Student: How does a binder grip a surface where greasy side chains lie among charged ones? Our target is a bacterial adhesin, possibly just one domain of it.

Target: MSNDGWKHVVKEHFSSKNKSQFTITQDELKSLLQSNDIVKTPVTRTLDSADGIRYVREIDVGYNIGIDKFNNFQPTSIMTILTDKYGNLVTTFPGVIK

Starting 86-residue minibinder: SEEEEARLLFQDTISIARLIVSQVETASEESVRNFRRNFALLFESLRDDRREATPAERAAIAEAESRLRYYFARFLLRLAERRRRQ

Here is the predicted structure of the unmutated complex.
């Protein structure tokens, strides 16, 4: 798990900012991200641009893990995870963009 | 670097914009309406972040806003193409 990606997630999604926020602990999120579930989860889509490739995964954790700003801060059990081609965490947040 | 660290702060904004643009062709009409609102929320987020930003963060926010405007233009273009085919 990338140190830079993790720092971003903590600063933005474990905060009082007006953004999507995780409601599980940082340790629990680390455990989820370090599990084999990420590797086993099929890539939902690939984003290809000048900023580099991003692999997008959408995982239903099965219990409430945060609130989704893009759905009126409603609770969600789904998280979106973006990694680069080396598997480094780029970002993760509660919810999906639909 | 300090500039690189500042750019990391806005990865969500750009990542979400890219996610939206990637879906425009196949999304439901409800999702398309949500996407318009989501872009408004992304611009709002950058404005919120700017109010207490350091100089490095202000430069990164300006760059992110420029890129967000680019992706919003891409969104509008793809939406227009979709409407033409309907």
């Amino acid at each position: 798990m990338s140190n830079d990606g993790w720092k971003h997630v903590v600063k933005e999604h474990f905060s009082s900012k007006n953004k999507s926020q995780f409601t599980i602990t940082q340790d629990e999120l680390k455990s989820l991200l370090q599990s084999n579930d990420i590797v086993k989860t099929p890539v939902t889509r690939t984003l290809d641009s000048a900023d580099g490739i991003r692999y997008v995964r959408e995982i239903d954790v099965g219990y409430n893990i945060g609130i989704d700003k893009f759905n009126n801060f409603q609770p969600t059990s789904i998280m979106t995870i973006l990694t680069d081609k080396y598997g480094n965490l780029v970002t993760t947040f509660p919810g999906v963009i639909k | 670097s300090e500039e690189e660290e500042a750019r990391l702060l806005f990865q969500d904004t750009i990542s979400i914009a890219r996610l939206i643009v990637s879906q425009v062709e196949t999304a439901s009409e409800e999702s398309v309406r949500n996407f318009r609102r989501n872009f408004a929320l992304l611009f709002e987020s950058l404005r919120d972040d700017r109010r207490e930003a350091t100089p490095a963060e202000r430069a990164a926010i300006a760059e992110a806003e420029s890129r967000l405007r680019y992706y919003f233009a891409r969104f509008l273009l793809r939406l227009a193409e979709r409407r033409r085919r309907q």

Tutor: It has to cover the greasy patches without stranding charges away from water or a partner. All structures and outcomes here are computed, not measured. Each variant changes the best binder so far, the parent sequence.

Student: Which way does S15L move predicted binding?

Tutor: Upward, so it is kept. In the binder's first helix, serine only grazes target L47, L82 and T91. Leucine rests against L82, probably giving that hydrophobic spot better cover.

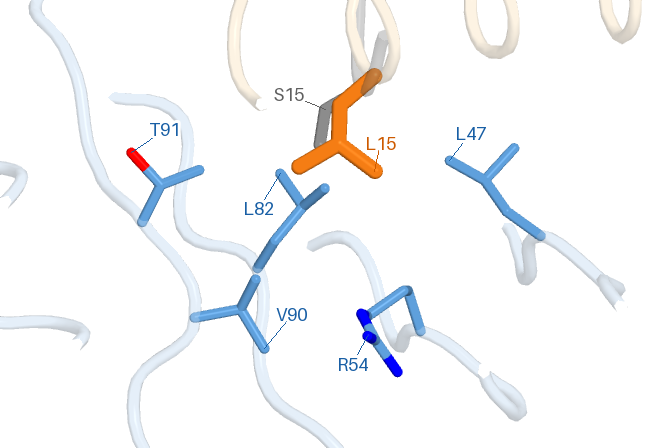
S15L beside target L47, L82 and T91, with the old side chain gray, the new one orange and target residues blue. Each close-up shows one of several predicted models, with close polar atoms joined by dashes; the text counts only contacts that most of the models share.

Student: Would L19I, a turn further along, make a stronger or weaker binder?

Tutor: Stronger in the prediction, and it carries forward. Both residues touch target L47 and V56, but isoleucine trades R45 for I97. Its earlier branch point may suit this hydrophobic cluster.

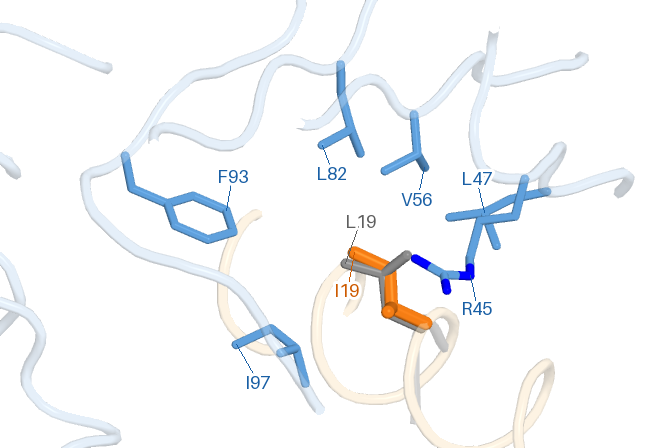
L19I among target R45, L47, V56 and I97.

Student: How does R18E fare against the parent sequence?

Tutor: About equally in the model, so the parent stays. Either residue lies against target L47 and hydrogen-bonds to S49, which apparently accepts both charges.

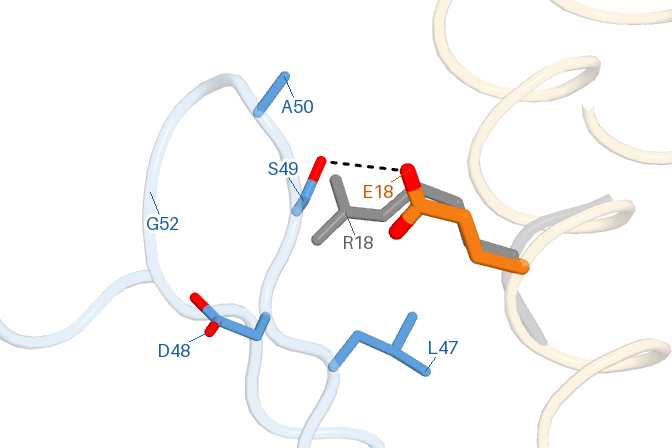
R18E near target L47 and S49.

Student: In the second helix, which way does R37D shift binding?

Tutor: Predicted binding deteriorates, and the change is dropped. Arginine only brushes target F70, and aspartate has no lasting contact, so the contacts leave the loss unexplained.

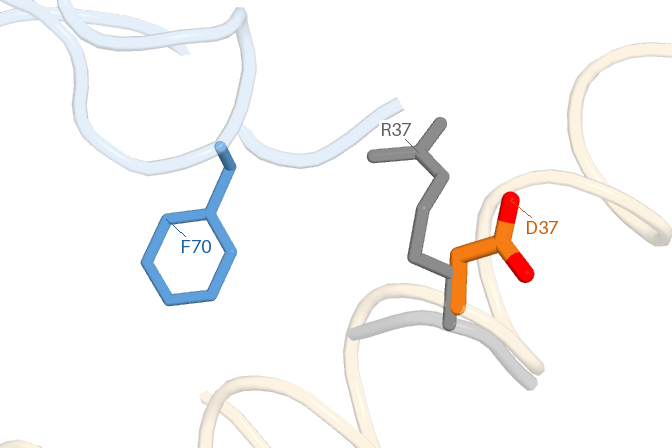
R37D near target F70.

Student: Is F35T stronger or weaker?

Tutor: Predicted weaker, so phenylalanine stays. Its ring lies against target K98, and the smaller threonine probably cannot reach. A new salt bridge from binder E44 to target K69 does not compensate.

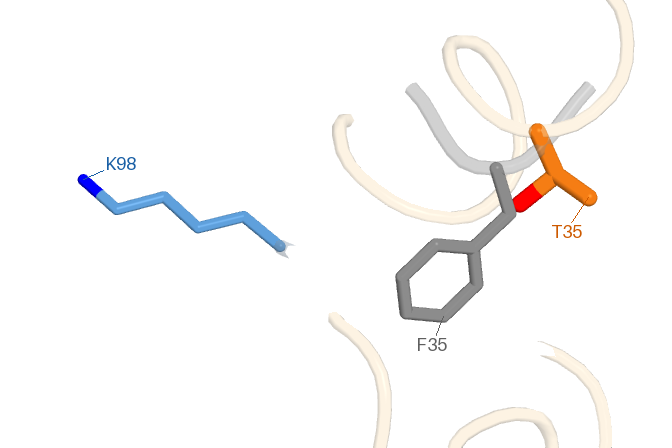
F35T beside target K98.

Student: How does D49L fare?

Tutor: Worse in the model, and it is discarded. This second-helix aspartate pairs with target K19, which uncharged leucine cannot do. Binder L9 also loses touch with target K11.

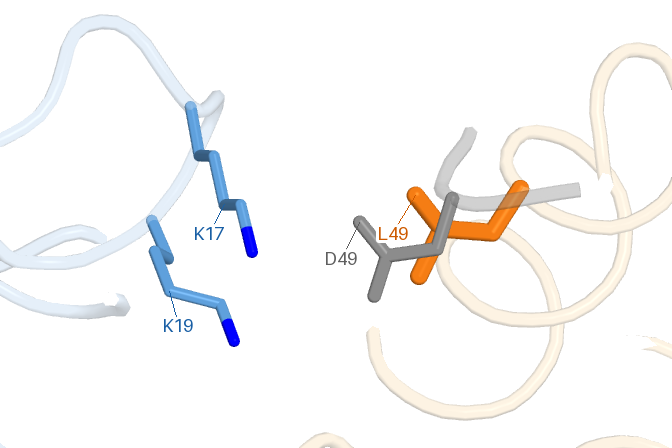
D49L near target K17 and K19.

Student: Which direction for N34D+N38L+E44K+D49N, all in the second helix?

Tutor: Sharply downward in the prediction, so none is kept. In the parent, binder N34 grazes target K98, N38 meets F70, D49 pairs with K19, and E44 has no steady partner. The variant cannot be placed reliably, so its contacts are unknown and no single change can be blamed.

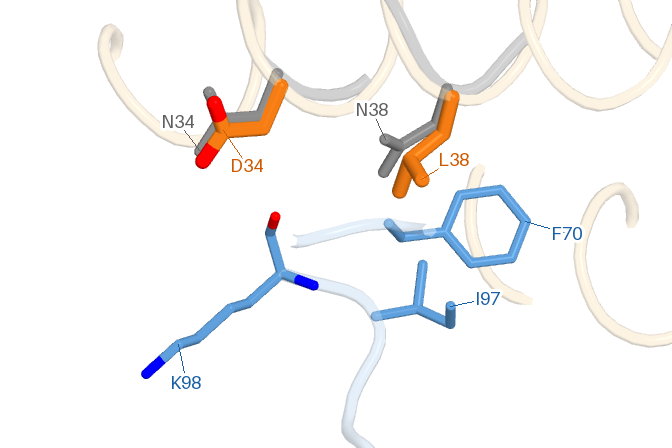
N38L and N34D, overlaid on the parent's pose, near target F70, I97 and K98.

Student: Is R37K stronger or weaker?

Tutor: Neither; predicted binding is comparable, and arginine stays. Lysine loses the faint touch on target F70, just as aspartate does. Positive charge or helix stability may therefore matter more here than that contact.

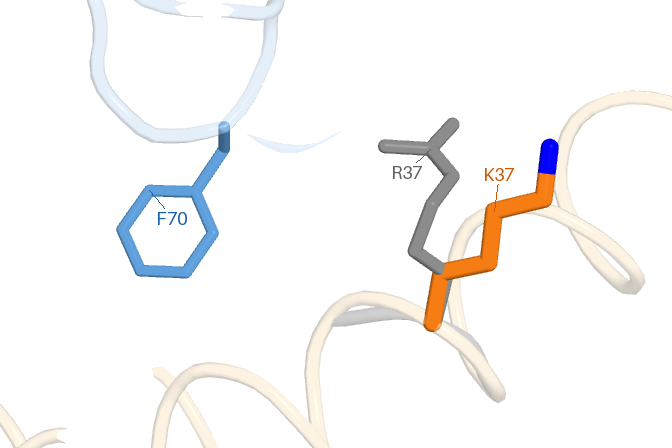
R37K near target F70.

Student: How does E4R+R18E+S45D+Y71D fare?

Tutor: Better in the model, and all are carried forward. Binder position 4, previously unengaged, forms a salt bridge with target D4. Position 45 goes from grazing target K19 and K69 to pairing with K69. Binder E18 keeps target L47 and S49, while position 71, in the third helix, stays out of contact. The new charge pairs are plausible causes, but neither is tested alone.

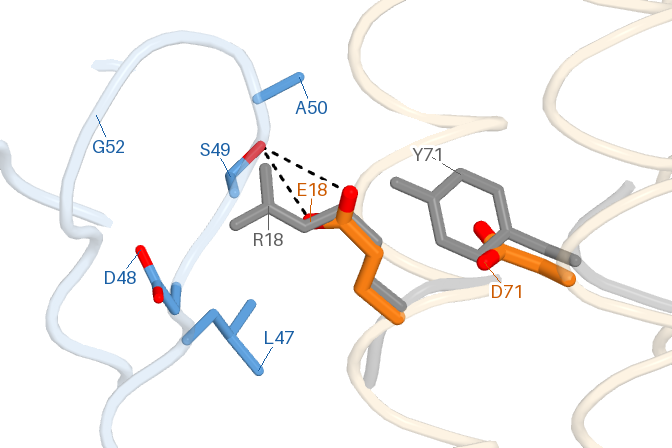
R18E and Y71D, with target L47, S49 and A50 drawn.

Student: Which way does L9E+Q11I move binding?

Tutor: Predicted binding improves, and both first-helix changes are kept. Leucine only skims target E12, K17 and K19, whereas glutamate pairs with K11, despite the like charge of E12 nearby. Isoleucine keeps glutamine's contact with target H8 and replaces a hydrogen bond to the V90 backbone with hydrophobic packing on V90. Either change could be responsible.

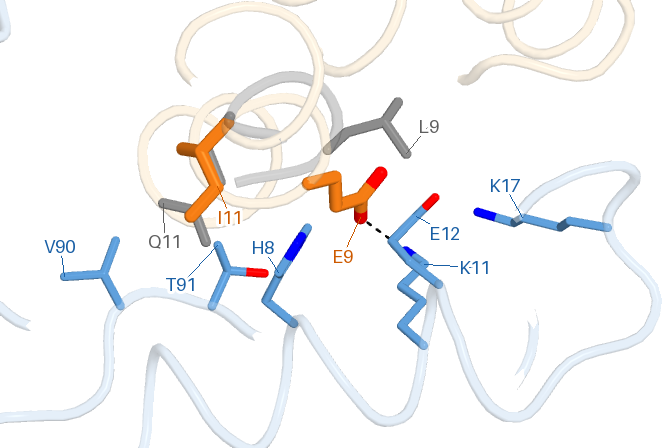
L9E and Q11I near target H8, K11, E12 and V90.

Student: Would E9K+S31P be stronger or weaker?

Tutor: Comparable in the prediction, so the parent stands. Lysine gives up the bridge to target K11 and sits near the like-charged K17. Proline loses serine's slight contact with target K98, whose partners shift from binder F35 to N34 and N38. The bridge from position 9 seems dispensable, unless those shifts offset its loss.

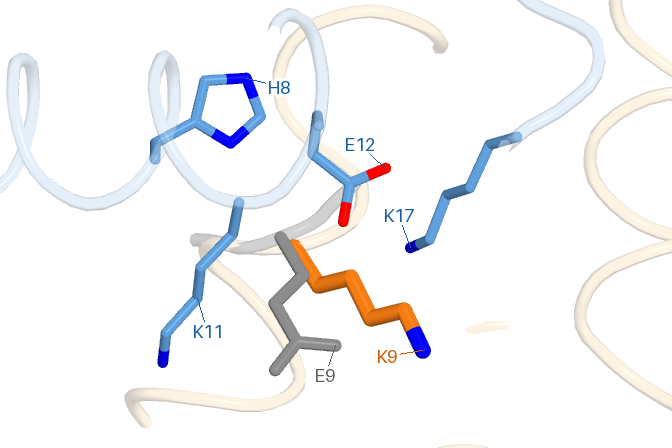
E9K near target K11, E12 and K17.

Student: How does L15W+N38W+L41W+D45Q fare?

Tutor: Far worse in the model, and it is dropped. Binder W15 spreads beyond target L82 to L47, S49, D51 and R54, while W38 and W41 retain F70. Glutamine loses aspartate's contacts with target K19 and K69, and binder I11 slips off target V90. Crowding or the lost charge pair could be responsible, but touching more residues clearly does not guarantee a gain.

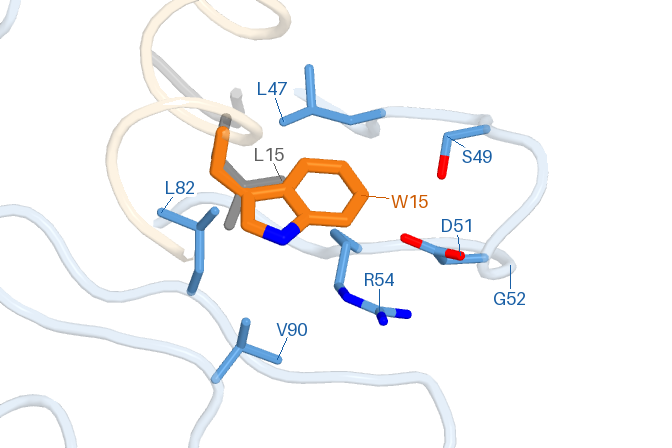
L15W among target L47, S49, D51, R54 and L82.

Student: Which direction for D48E?

Tutor: No predicted shift, so aspartate stays. It has no steady partner from its place in the second helix, and the longer glutamate only just reaches target N18.

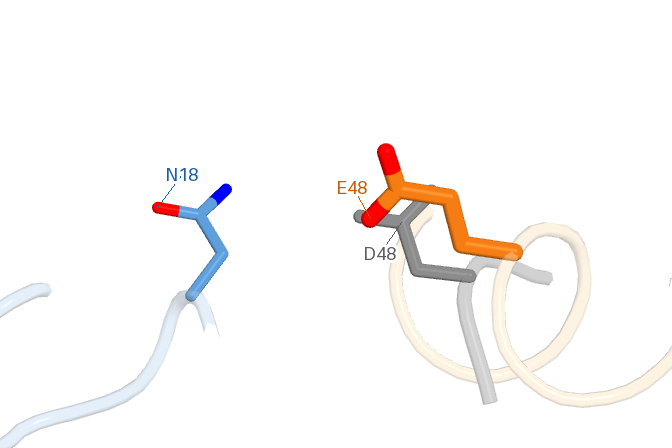
D48E near target N18.

Student: Is L8M+D48E stronger or weaker?

Tutor: Neither, by prediction, and it is not adopted. In the first helix, methionine rests on target D4 as leucine does, and the backbone hydrogen bond to target H8 persists. Position 48 remains unengaged.

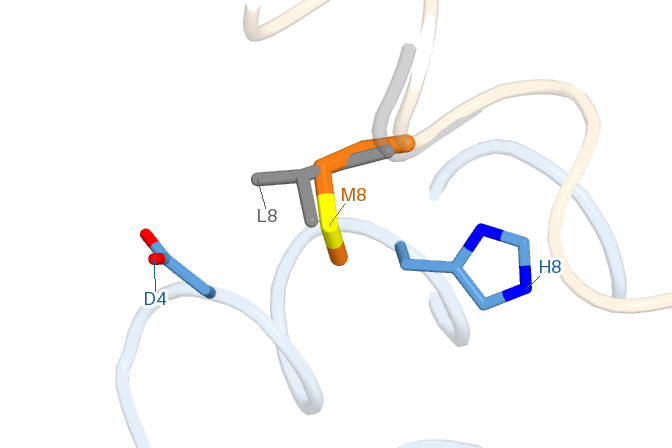
L8M beside target D4 and H8.

Student: How does E25D fare?

Tutor: Worse in the model, so glutamate stays. Neither version of this loop residue holds the target. However, binder F35 loses target I97 and K98, and hydrogen bonds to the K98 backbone move from binder N34 to Q23 and N38. The shorter side chain may alter how the loop positions the helices.

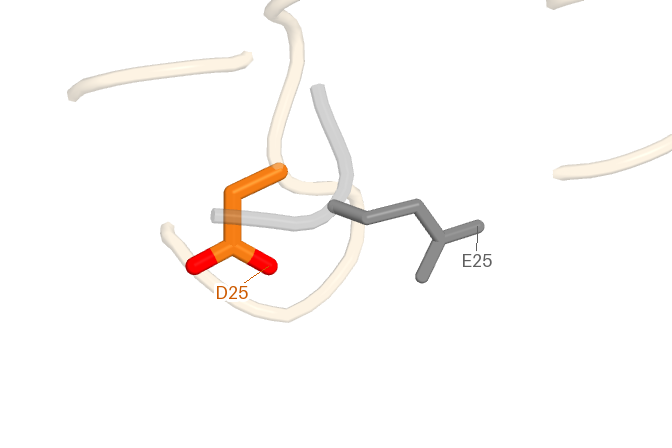
E25D, with no target residue close enough to draw.

Student: Which way does L8M alone move binding?

Tutor: Neither way in the prediction, and leucine stays. The contacts with target D4 and H8 are unchanged, as befits a similarly sized hydrophobic residue and a bond made by the backbone.

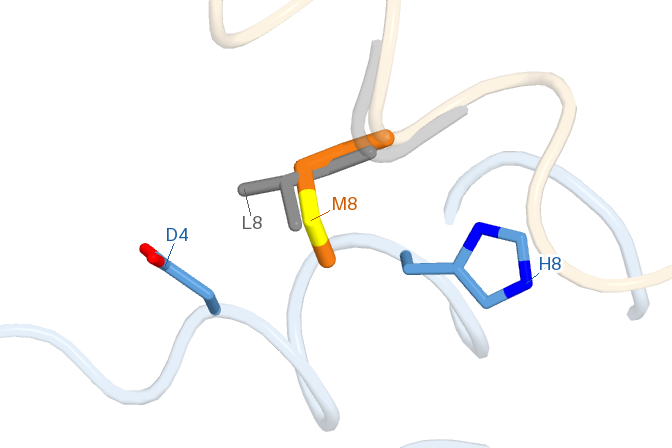
L8M with target D4 and H8.

Student: Is L8M+E57Q stronger or weaker?

Tutor: Predicted to be comparable, so the parent remains. Methionine again preserves the position 8 contacts. Glutamine removes the third helix's salt bridge to target K11, while binder E9 gains one with target K17, perhaps compensating.

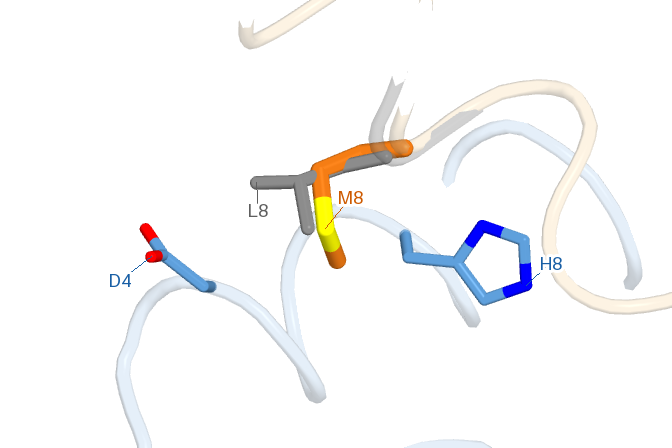
L8M next to target D4 and H8.

Student: How does R4K+D12E fare?

Tutor: About equally in the model, and neither is kept. Lysine preserves the bridge to target D4, and glutamate keeps aspartate's hydrogen bonds to target H8, H13 and T91. Binder L8 and I11 lose some contacts while L15 gains target R54, with no clear net effect.

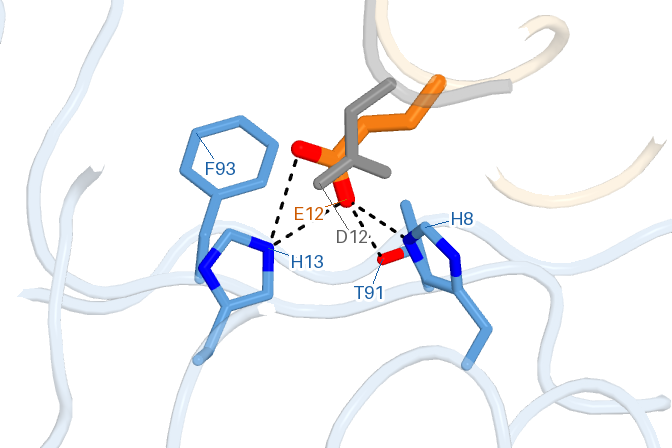
D12E among target H8, H13 and T91.

Student: Which design is best overall, and what does this target want?

Tutor: The best carries E4R+L9E+Q11I+S15L+R18E+L19I+S45D+Y71D. It is predicted to bind far better than the start, with a confidently modelled interface.

Final sequence: SEEREARLEFIDTILIAEIIVSQVETASEESVRNFRRNFALLFEDLRDDRREATPAERAAIAEAESRLRYDFARFLLRLAERRRRQ

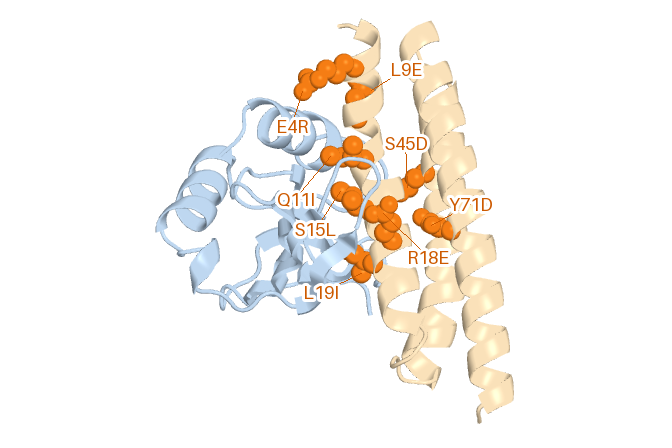
The final complex, with the target pale blue, the binder pale orange and side chains that differ from the start as orange spheres.

Tutor: The predictions favor medium-sized hydrophobic residues along the binder's first helix: L15 on target L82, and I19 among target L47, V56, L82 and I97. Binder I11 covers target V90, and I16 and I20 meet target I97, though their separate contributions are untested. In the second helix, binder F35 supplies a large side chain for target I97 and K98, while N38, L41 and L42 cover target F70.

Around this core, they favor an acid at binder position 12 for target H8, H13 and T91, and D49 for target K19. An acid at 45 for target K69 and a base at 4 for target D4 also fit, with less direct evidence. Binder positions 8, 9, 18, 48 and 57 tolerate the alternatives tried.

The predictions disfavor shrinking binder F35 to threonine, replacing D49 with leucine, and introducing several tryptophans while neutralizing D45. They also disfavor aspartate at 25 or 37, so even positions with little or no target contact need care.